# Designing an antibody Fv against the uS3 KH domain

The target is the KH type-2 domain of small ribosomal subunit protein uS3 from Encephalitozoon cuniculi.

Target sequence (residues carry no prefix): LKEFFEKALVNEGFSTMELRMQETPIKIILKVAKPHEAIGEKKFRLRQFQHLAAQRLEVPDESVEIVVEKVH

Starting Fv template (heavy chain H: and light chain L:, each numbered sequentially): VH: QVQLVQSGAEVKKPGASVKVSCKASGYIFTDRNINWMRQAPGQGLEWMGWIVPELGVAKYADKFQGRVTFTLDTSISTAYMELSRLRSDDTAVYYCARLPYGDEPKSYWGQGTLVTVSS VL: DVVMTQSPLSLPVTLGQPASISCRSSQSVLASDGENYLHWYLQKPGQSPQLLIYKGSNRASGVPDRFSGSGSGTDFTLKISRVEAEDVGVYYCMQGAQSPITFGQGTKLEIK

The two are predicted to dock like this:
Amino acid sequence: LKEFFEKALVNEGFSTMELRMQETPIKIILKVAKPHEAIGEKKFRLRQFQHLAAQRLEVPDESVEIVVEKVH
Amino acid sequence: QVQLVQSGAEVKKPGASVKVSCKASGYIFTDRNINWMRQAPGQGLEWMGWIVPELGVAKYADKFQGRVTFTLDTSISTAYMELSRLRSDDTAVYYCARLPYGDEPKSYWGQGTLVTVSS
Amino acid sequence: DVVMTQSPLSLPVTLGQPASISCRSSQSVLASDGENYLHWYLQKPGQSPQLLIYKGSNRASGVPDRFSGSGSGTDFTLKISRVEAEDVGVYYCMQGAQSPITFGQGTKLEIK
């Protein structure tokens, strides 16, 4: 999963991924240099990331929340 | 043929810990989550949590948070459930399982491991 | 938590007669992908649970066509068109739409 985001977000300056399994929904925090580009127009990219992460975790999309944070 | 084979029955005293193993075969171990359930004698099924073998991360049901730990040994395709500070009401059959996901037309359960906690 | 409520909890049935088991959830198990994350298991005496129906209405591999599932959202039904002796056991519904995964109380099917 981390390897996927690392490759998908190379142009947005991917730094790290934090996975918070015990939260409901499960929270994935992506730290990038360019958060607006990672989210995409009308959160389109964000929803794609949510779907892929949910599939990998074997849960419905609603059970995963992607949070994009800026790294300085 | 997918199989989940669990370790044998255990008798424990209150306050002890138990570790149940679940050996998977017939598929790539890191491809699917392993869920843990238990069933007290004469009672229904209760979900304890699951682990993602590729990532080594787990989610625990709130009731068991702080007492249960799921671990893995990927070199032998084995998952473990350890339950600590045992009480008499932890007496149950413990199951590991691959639960339904996507269009997979089967679910695979271990044979169950009876853990008896008695003074 | 999504509470799964089965009825009846005890179901004596004459061989060859139909049987019906209801499962209701306290919240919808219909996810945004349009799928009902509701599954039915049979636990025969002394055995591990075995999958009968997944995603509300799909028969699992090797399950006879006398078993059928129906329903959507919060109300689900498992039907057995003709009960056979091998159908004895406890039937559970299970939801996977929300964490924690939860089971119904079980319905014990017996031949009378």

All structures here are computer models, and all effects on binding are predicted from them rather than measured.

## Design 1

H:Thr30Ser/H:Val52Leu/H:Val57Thr/L:Gly96Trp is computed to be unfavorable against the template. In CDR-H2, H:Val57 packs against Leu19 and Met21, which threonine only grazes. H:Leu52 and L:Trp96 make marginal contacts, and H:Ser30 has no steady partner. A hydroxyl may suit this hydrophobic patch poorly, though the threonine is not tested alone.

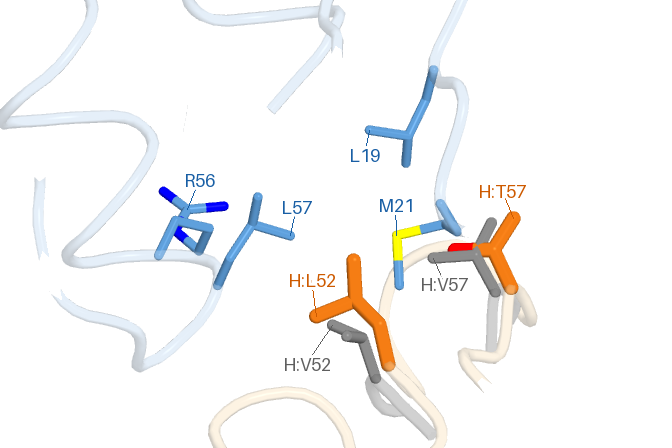
H:Val57Thr and H:Val52Leu near Leu19, Met21, Arg56 and Leu57, with old side chains gray, new ones orange and target residues blue. Throughout, dashed lines are the polar contacts of just the one model drawn; only those that persist from model to model count as bonds in the text.

## Design 2

The combination H:Arg32Lys/H:Glu54Asp/L:Ala31Phe/L:Ala97Ile is computed to be unfavorable. H:Lys32 and H:Asp54 preserve the salt bridges to Glu58 and Arg56, respectively, and both larger light-chain residues gain packing on Pro60. However, H:Trp50 loses Ile26 and Leu57, a loss of hydrophobic contact that may outweigh the gains.

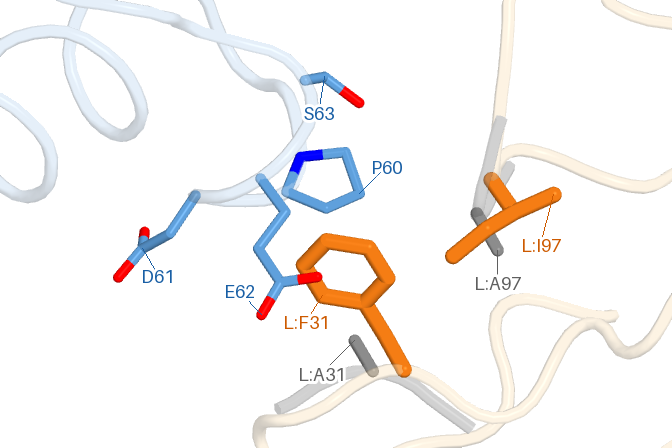
L:Ala31Phe and L:Ala97Ile beside the target stretch from Pro60 to Ser63.

## Design 3

For H:Arg32His/H:Trp50Met/H:Leu55Phe/L:Ala97Arg, the computed effect is neutral, so the template stays. Methionine gives up the broad packing of H:Trp50 on Met21, Ile26, Leu57 and Val59, and H:His32 replaces the Glu58 salt bridge with a hydrogen bond. In apparent compensation, H:Phe55 reaches Arg56 and Leu57, and L:Arg97 forms a salt bridge with Glu62.

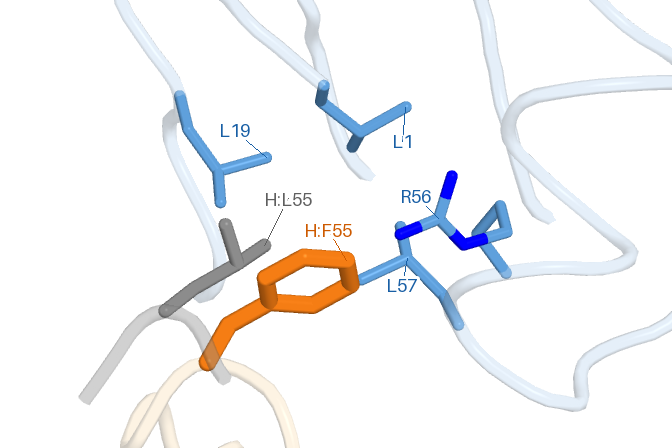
H:Leu55Phe among target residues Leu1, Leu19, Arg56 and Leu57.

## Design 4

H:Thr30Asp/H:Asn33Thr/H:Leu55Glu/H:Lys59Leu is computed to be strongly unfavorable. In the template, H:Lys59 hydrogen-bonds to Thr24 and the backbone of Met21 and Glu23, while H:Asn33 bonds to the Leu57 backbone. A leucine side chain cannot donate hydrogen bonds, which is one plausible cost. The variant has no reliable modelled placement, so its new contacts are unknown.

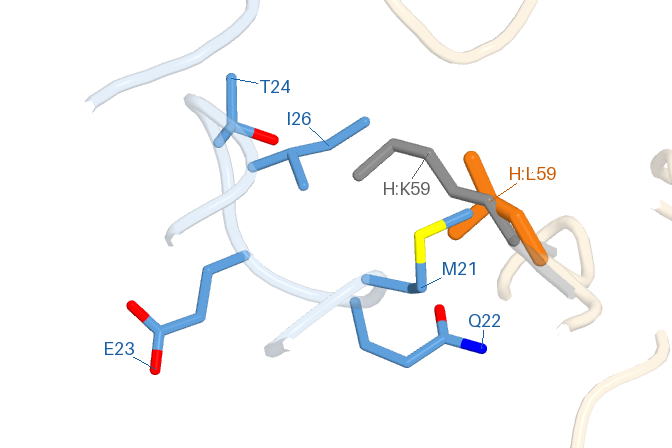
H:Lys59Leu with target residues Met21 to Thr24 and Ile26.

## Design 5

With H:Asp31His/H:Lys59Gln/H:Tyr101Glu/L:Ala31Asn, the computed result is strongly unfavorable. The binding geometry is again uncertain, so any explanation rests on the template. H:Gln59 removes the positive charge at the target's Met21 to Thr24 loop. In CDR-H3, H:Glu101 replaces a ring lying against Gln55 and Glu58 with a carboxylate that Glu58 could repel.

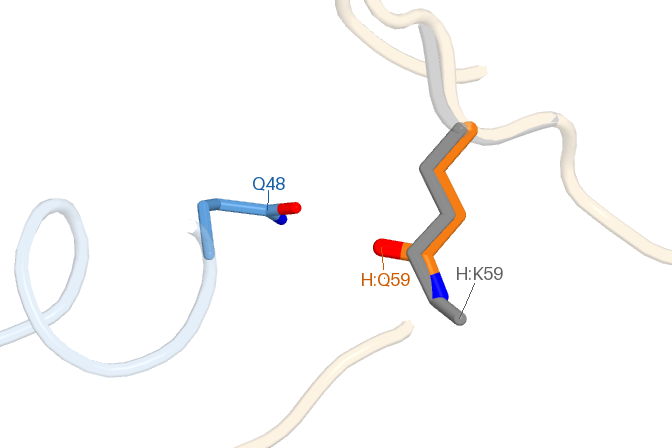
H:Lys59Gln and target Gln48, with the old binder superimposed on the new pose.

## Design 6

The changes H:Val52Leu/H:Pro100Val/H:Lys106Arg/L:Gly96Phe are computed to be neutral and are not kept. L:Phe96 adds packing from CDR-L3 onto Glu58 and Val59, while H:Leu52 stays peripheral and neither changed CDR-H3 residue engages the target. The gain may be offset as H:Leu55 stops packing on Leu1 and H:Lys59 on Met21.

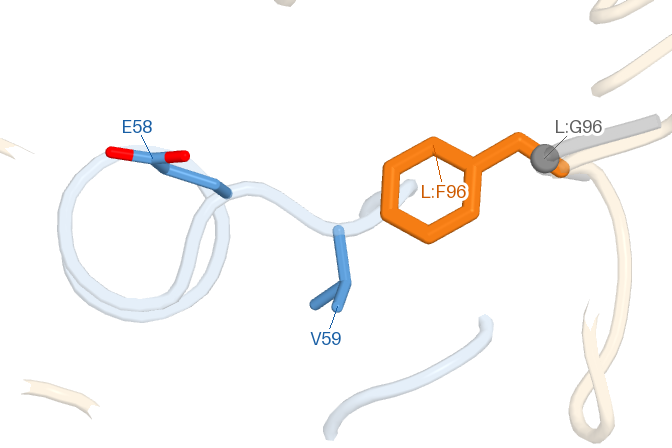
L:Gly96Phe next to target Glu58 and Val59.

## Design 7

On its own, H:Arg32His is computed to be unfavorable. This CDR-H1 residue still packs against Glu58, but the salt bridge becomes a hydrogen bond. Histidine is shorter than arginine and mostly uncharged at neutral pH, so the charge pair probably matters. The other changes in design 3 presumably mask this cost.

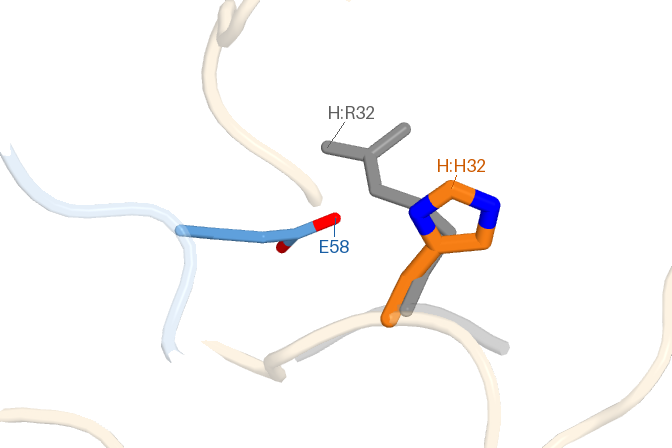
H:Arg32His facing target Glu58.

## Design 8

H:Lys59Arg/H:Tyr101Phe/H:Ser107Asp/L:Gly96Leu is computed to be favorable and becomes the template. H:Arg59, with its broad guanidinium group, keeps the hydrogen bonds to Thr24 and the Met21 and Glu23 backbone, and adds packing on Gln22. H:Phe101 retains Gln55 and Glu58 and also reaches the nonpolar Val59. H:Asp107 has no steady contact, and L:Leu96 only brushes Pro60. The added packing could explain the gain, but no single change can be credited.

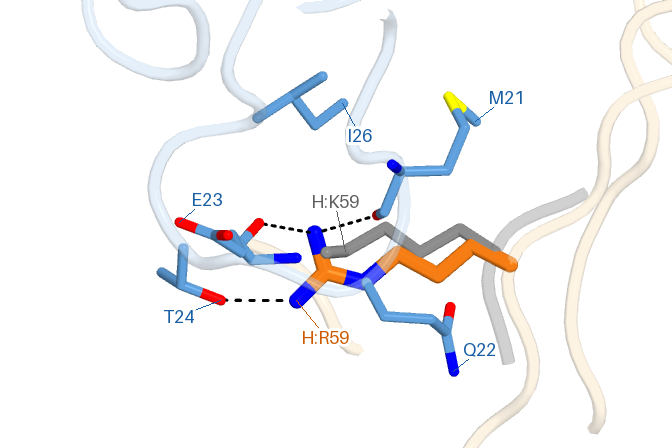
H:Lys59Arg at target residues Met21 to Thr24 and Ile26.

## Design 9

Against the new template, H:Glu54Asp/H:Arg59Lys/L:Val29Leu/L:Ser99Leu is computed to be neutral and is set aside. The shorter H:Asp54 keeps the Arg56 salt bridge but loses the hydrogen bond to the Leu1 backbone. H:Lys59 maintains the loop hydrogen bonds, and both it and L:Leu99 pack against Ile26. Gains and losses seem to cancel.

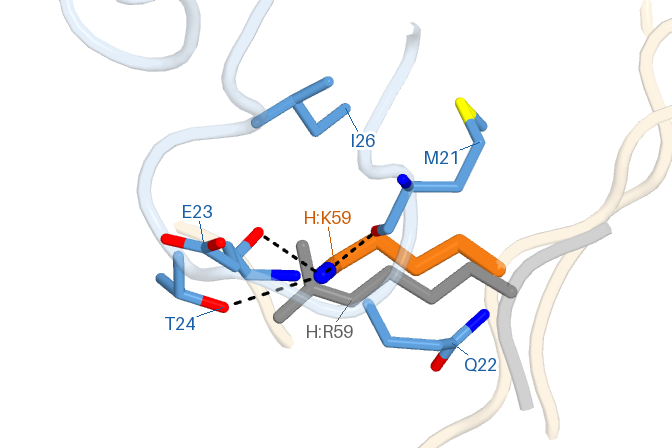
H:Arg59Lys beside the target's Met21 to Thr24 loop and Ile26.

## Design 10

H:Arg59Lys/H:Lys106Glu/L:Ala31Met/L:Ile101Phe makes little computed difference, leaving the template in place. H:Lys59 holds the Met21 and Glu23 backbone but loses Thr24. L:Met31 packs on Pro60 and Glu62, which alanine hardly reaches, perhaps making up for that loss. The other two positions form no lasting contact.

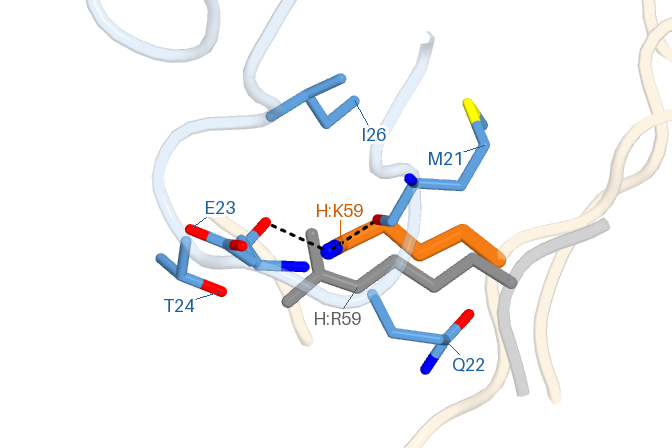
H:Arg59Lys with target Met21, Gln22, Glu23, Thr24 and Ile26.

## Design 11

The single change L:Ala31Arg is computed to be slightly favorable and joins the template. The long side chain extends from CDR-L1 to lie against Pro60 and Glu62. Its positive charge may complement the glutamate, but no salt bridge appears, so added packing is the better-supported explanation.

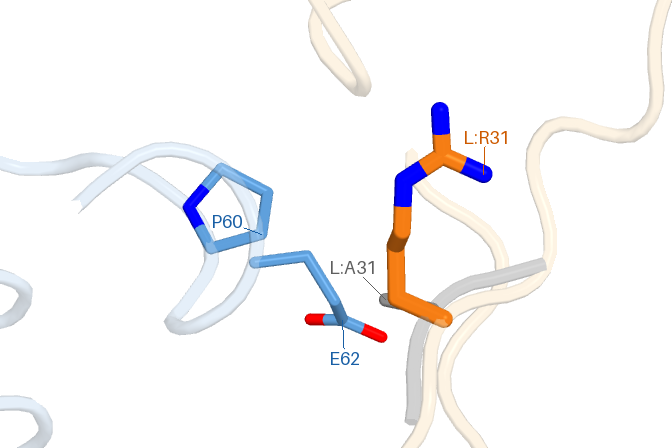
L:Ala31Arg alongside target Pro60 and Glu62.

## Design 12

L:Tyr37Leu is computed to be strongly unfavorable. Both side chains pack on Pro60, so the local contact alone does not explain the result. Elsewhere, H:Trp50 loses Leu57, H:Glu54 loses its Arg56 salt bridge, and H:Arg59 loses its bond to the Met21 backbone. This CDR-L1 tyrosine may help seat the target against the heavy chain.

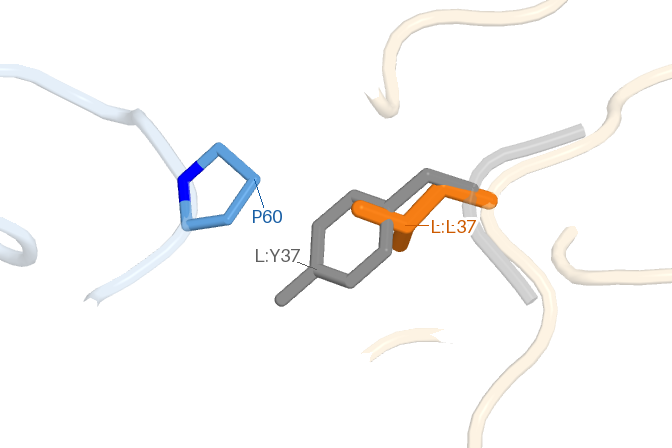
L:Tyr37Leu next to target Pro60.

## Design 13

The computed effect of H:Glu54Asp/H:Arg59Lys/H:Phe101Tyr/H:Pro105Lys is neutral, and the template is retained. These positions keep the Arg56 salt bridge, the bonds to the Met21 and Glu23 backbone, and packing on Glu58. They lose contacts with Leu1, Gln22, Thr24, Gln55 and Val59, which are apparently dispensable here or offset by new Gln22 contacts from H:Ala58 and H:Gln65.

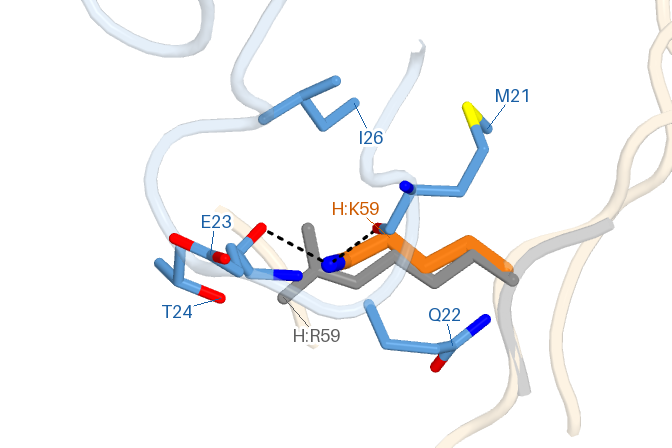
H:Arg59Lys near target residues Met21 to Thr24 and Ile26.

## Design 14

Together, H:Val52Tyr/H:Glu54Asp/H:Lys106Arg/L:Ser99Leu are computed to be favorable, and all are carried forward. Where H:Val52 packs only on Leu57, the tyrosine ring spans Leu19, Met21 and Leu57. H:Asp54 bonds to the Leu1 backbone but lacks the Arg56 salt bridge, L:Leu99 skims Ile26 and Val59, and H:Arg106 has no steady partner. These last three changes also occur in neutral designs, which points toward the tyrosine without isolating it.

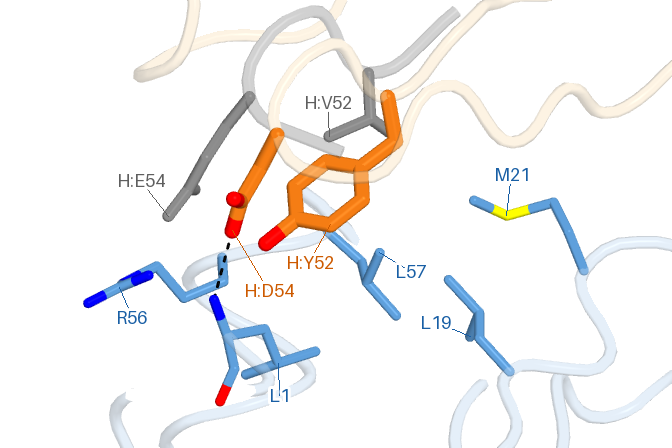
H:Val52Tyr and H:Glu54Asp among target Leu1, Leu19, Met21, Arg56 and Leu57.

## Design 15

H:Val57Tyr is computed to be unfavorable. Tyrosine packs on Leu19 and Met21 just as valine does, and L:Leu99 gains packing on Ile26, so the contacts do not explain the decline. One possibility is that another large ring fits poorly on the patch H:Tyr52 already covers.

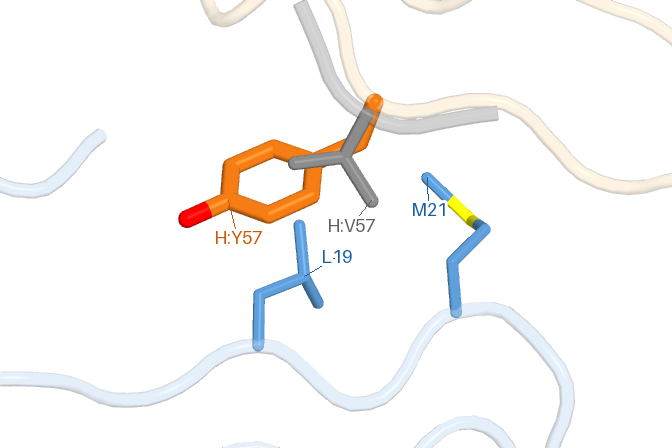
H:Val57Tyr against target Leu19 and Met21.

## Design 16

For H:Val57Met/H:Phe101Leu/L:Arg31Lys/L:Leu99Val, the computed outcome is unfavorable. H:Met57 and L:Lys31 keep their predecessors' partners. H:Leu101, lacking a flat ring, retains Glu58 but loses Gln55 and Val59, and the shorter L:Val99 drops out of contact. Thinner packing around Val59 may contribute to the decline.

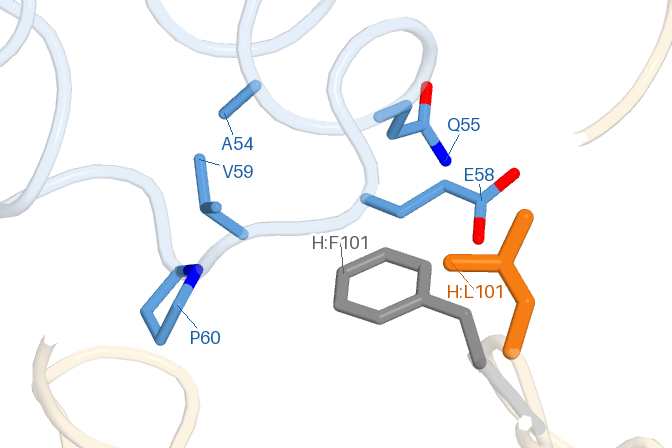
H:Phe101Leu with target Ala54, Gln55, Glu58, Val59 and Pro60.

## Design 17

The set H:Tyr52Leu/H:Val57Ile/H:Phe101Tyr/L:Asp33Tyr is computed to be unfavorable. H:Leu52 gives up Leu19, although H:Ile57 still covers Leu19 and Met21. H:Tyr101 trades Val59 packing for a bond to the Gln55 backbone, and L:Tyr33 gains hydrogen bonds to His51 and Asp61. These new polar contacts, which must compete with water, may not repay the lost hydrophobic packing.

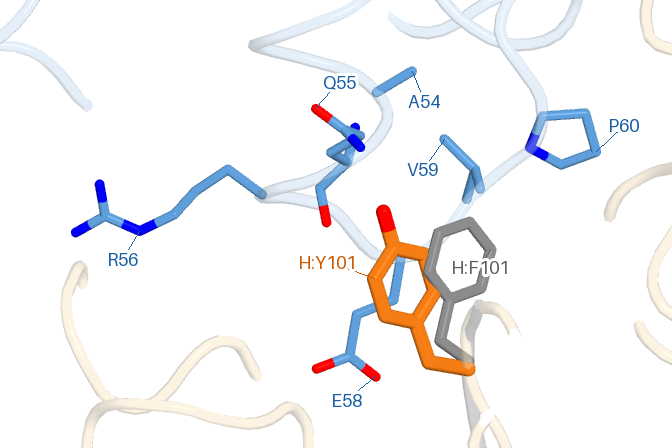
H:Phe101Tyr near target residues Ala54 to Arg56 and Glu58 to Pro60.

## Design 18

H:Tyr52Ile/H:Leu55Tyr/H:Arg59Met/L:Leu99Met is computed to be strongly unfavorable. H:Met59 still touches Met21 but makes none of the loop hydrogen bonds, and H:Ile52 loses Leu19. New packing by H:Tyr55 on Lys2 and L:Met99 on Val59 does not rescue the design. As in designs 4 and 5, removing the charged donor at H:59 is a likely cause, though it never happens alone.

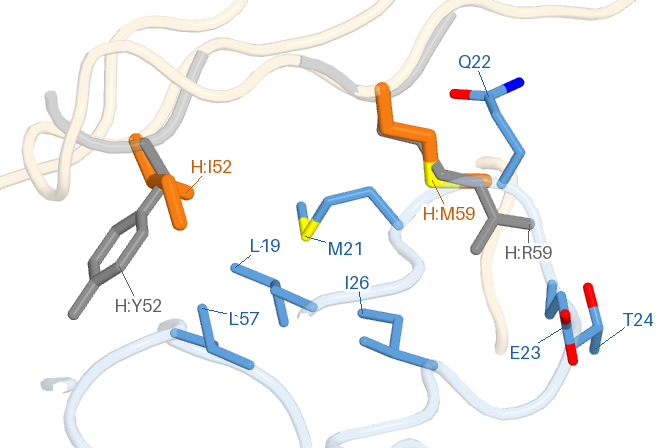
H:Tyr52Ile and H:Arg59Met with target Leu19, Met21 to Thr24, Ile26 and Leu57.

## What the target asks of a binder

Design 14 is the best overall and is predicted to bind far better than the starting Fv. It combines the changes of designs 8, 11 and 14.

Final sequence: VH: QVQLVQSGAEVKKPGASVKVSCKASGYIFTDRNINWMRQAPGQGLEWMGWIYPDLGVARYADKFQGRVTFTLDTSISTAYMELSRLRSDDTAVYYCARLPFGDEPRDYWGQGTLVTVSS VL: DVVMTQSPLSLPVTLGQPASISCRSSQSVLRSDGENYLHWYLQKPGQSPQLLIYKGSNRASGVPDRFSGSGSGTDFTLKISRVEAEDVGVYYCMQLAQLPITFGQGTKLEIK

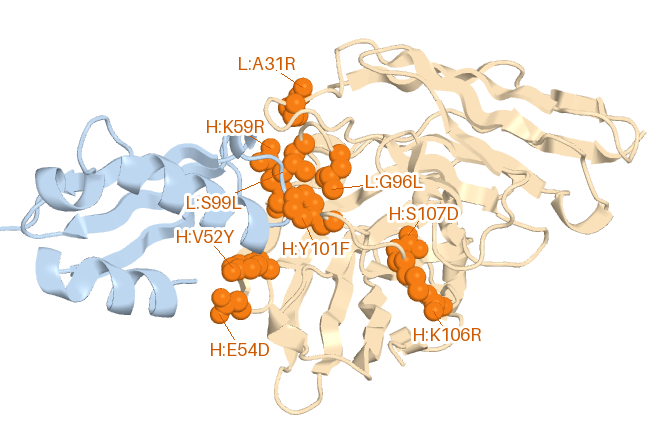
The final complex, with the target pale blue, the binder pale orange and side chains that differ from the start as orange spheres.

At the target's Met21 to Thr24 loop, the predictions favor a long, positive hydrogen-bond donor at H:59, either arginine or lysine. On the hydrophobic surface of Leu19, Met21, Leu57 and Val59, they favor the rings of H:Trp50 and H:Tyr52 beside a compact H:Val57.

Around Glu58, the preferred arrangement has a salt bridge from H:Arg32, hydrogen bonds from H:Asn33 and an aromatic ring at H:101. At Pro60 and Glu62, it keeps L:Tyr37 and the hydrogen-bonding L:Ser32, with a small benefit from L:Arg31. H:54 accepts either glutamate or aspartate.

The predictions argue against leucine at L:37, histidine at H:32 and tyrosine at H:57, each tested alone. Combined changes also warn against uncharged residues at H:59, nonaromatic residues at H:101 and giving up the ring at H:52.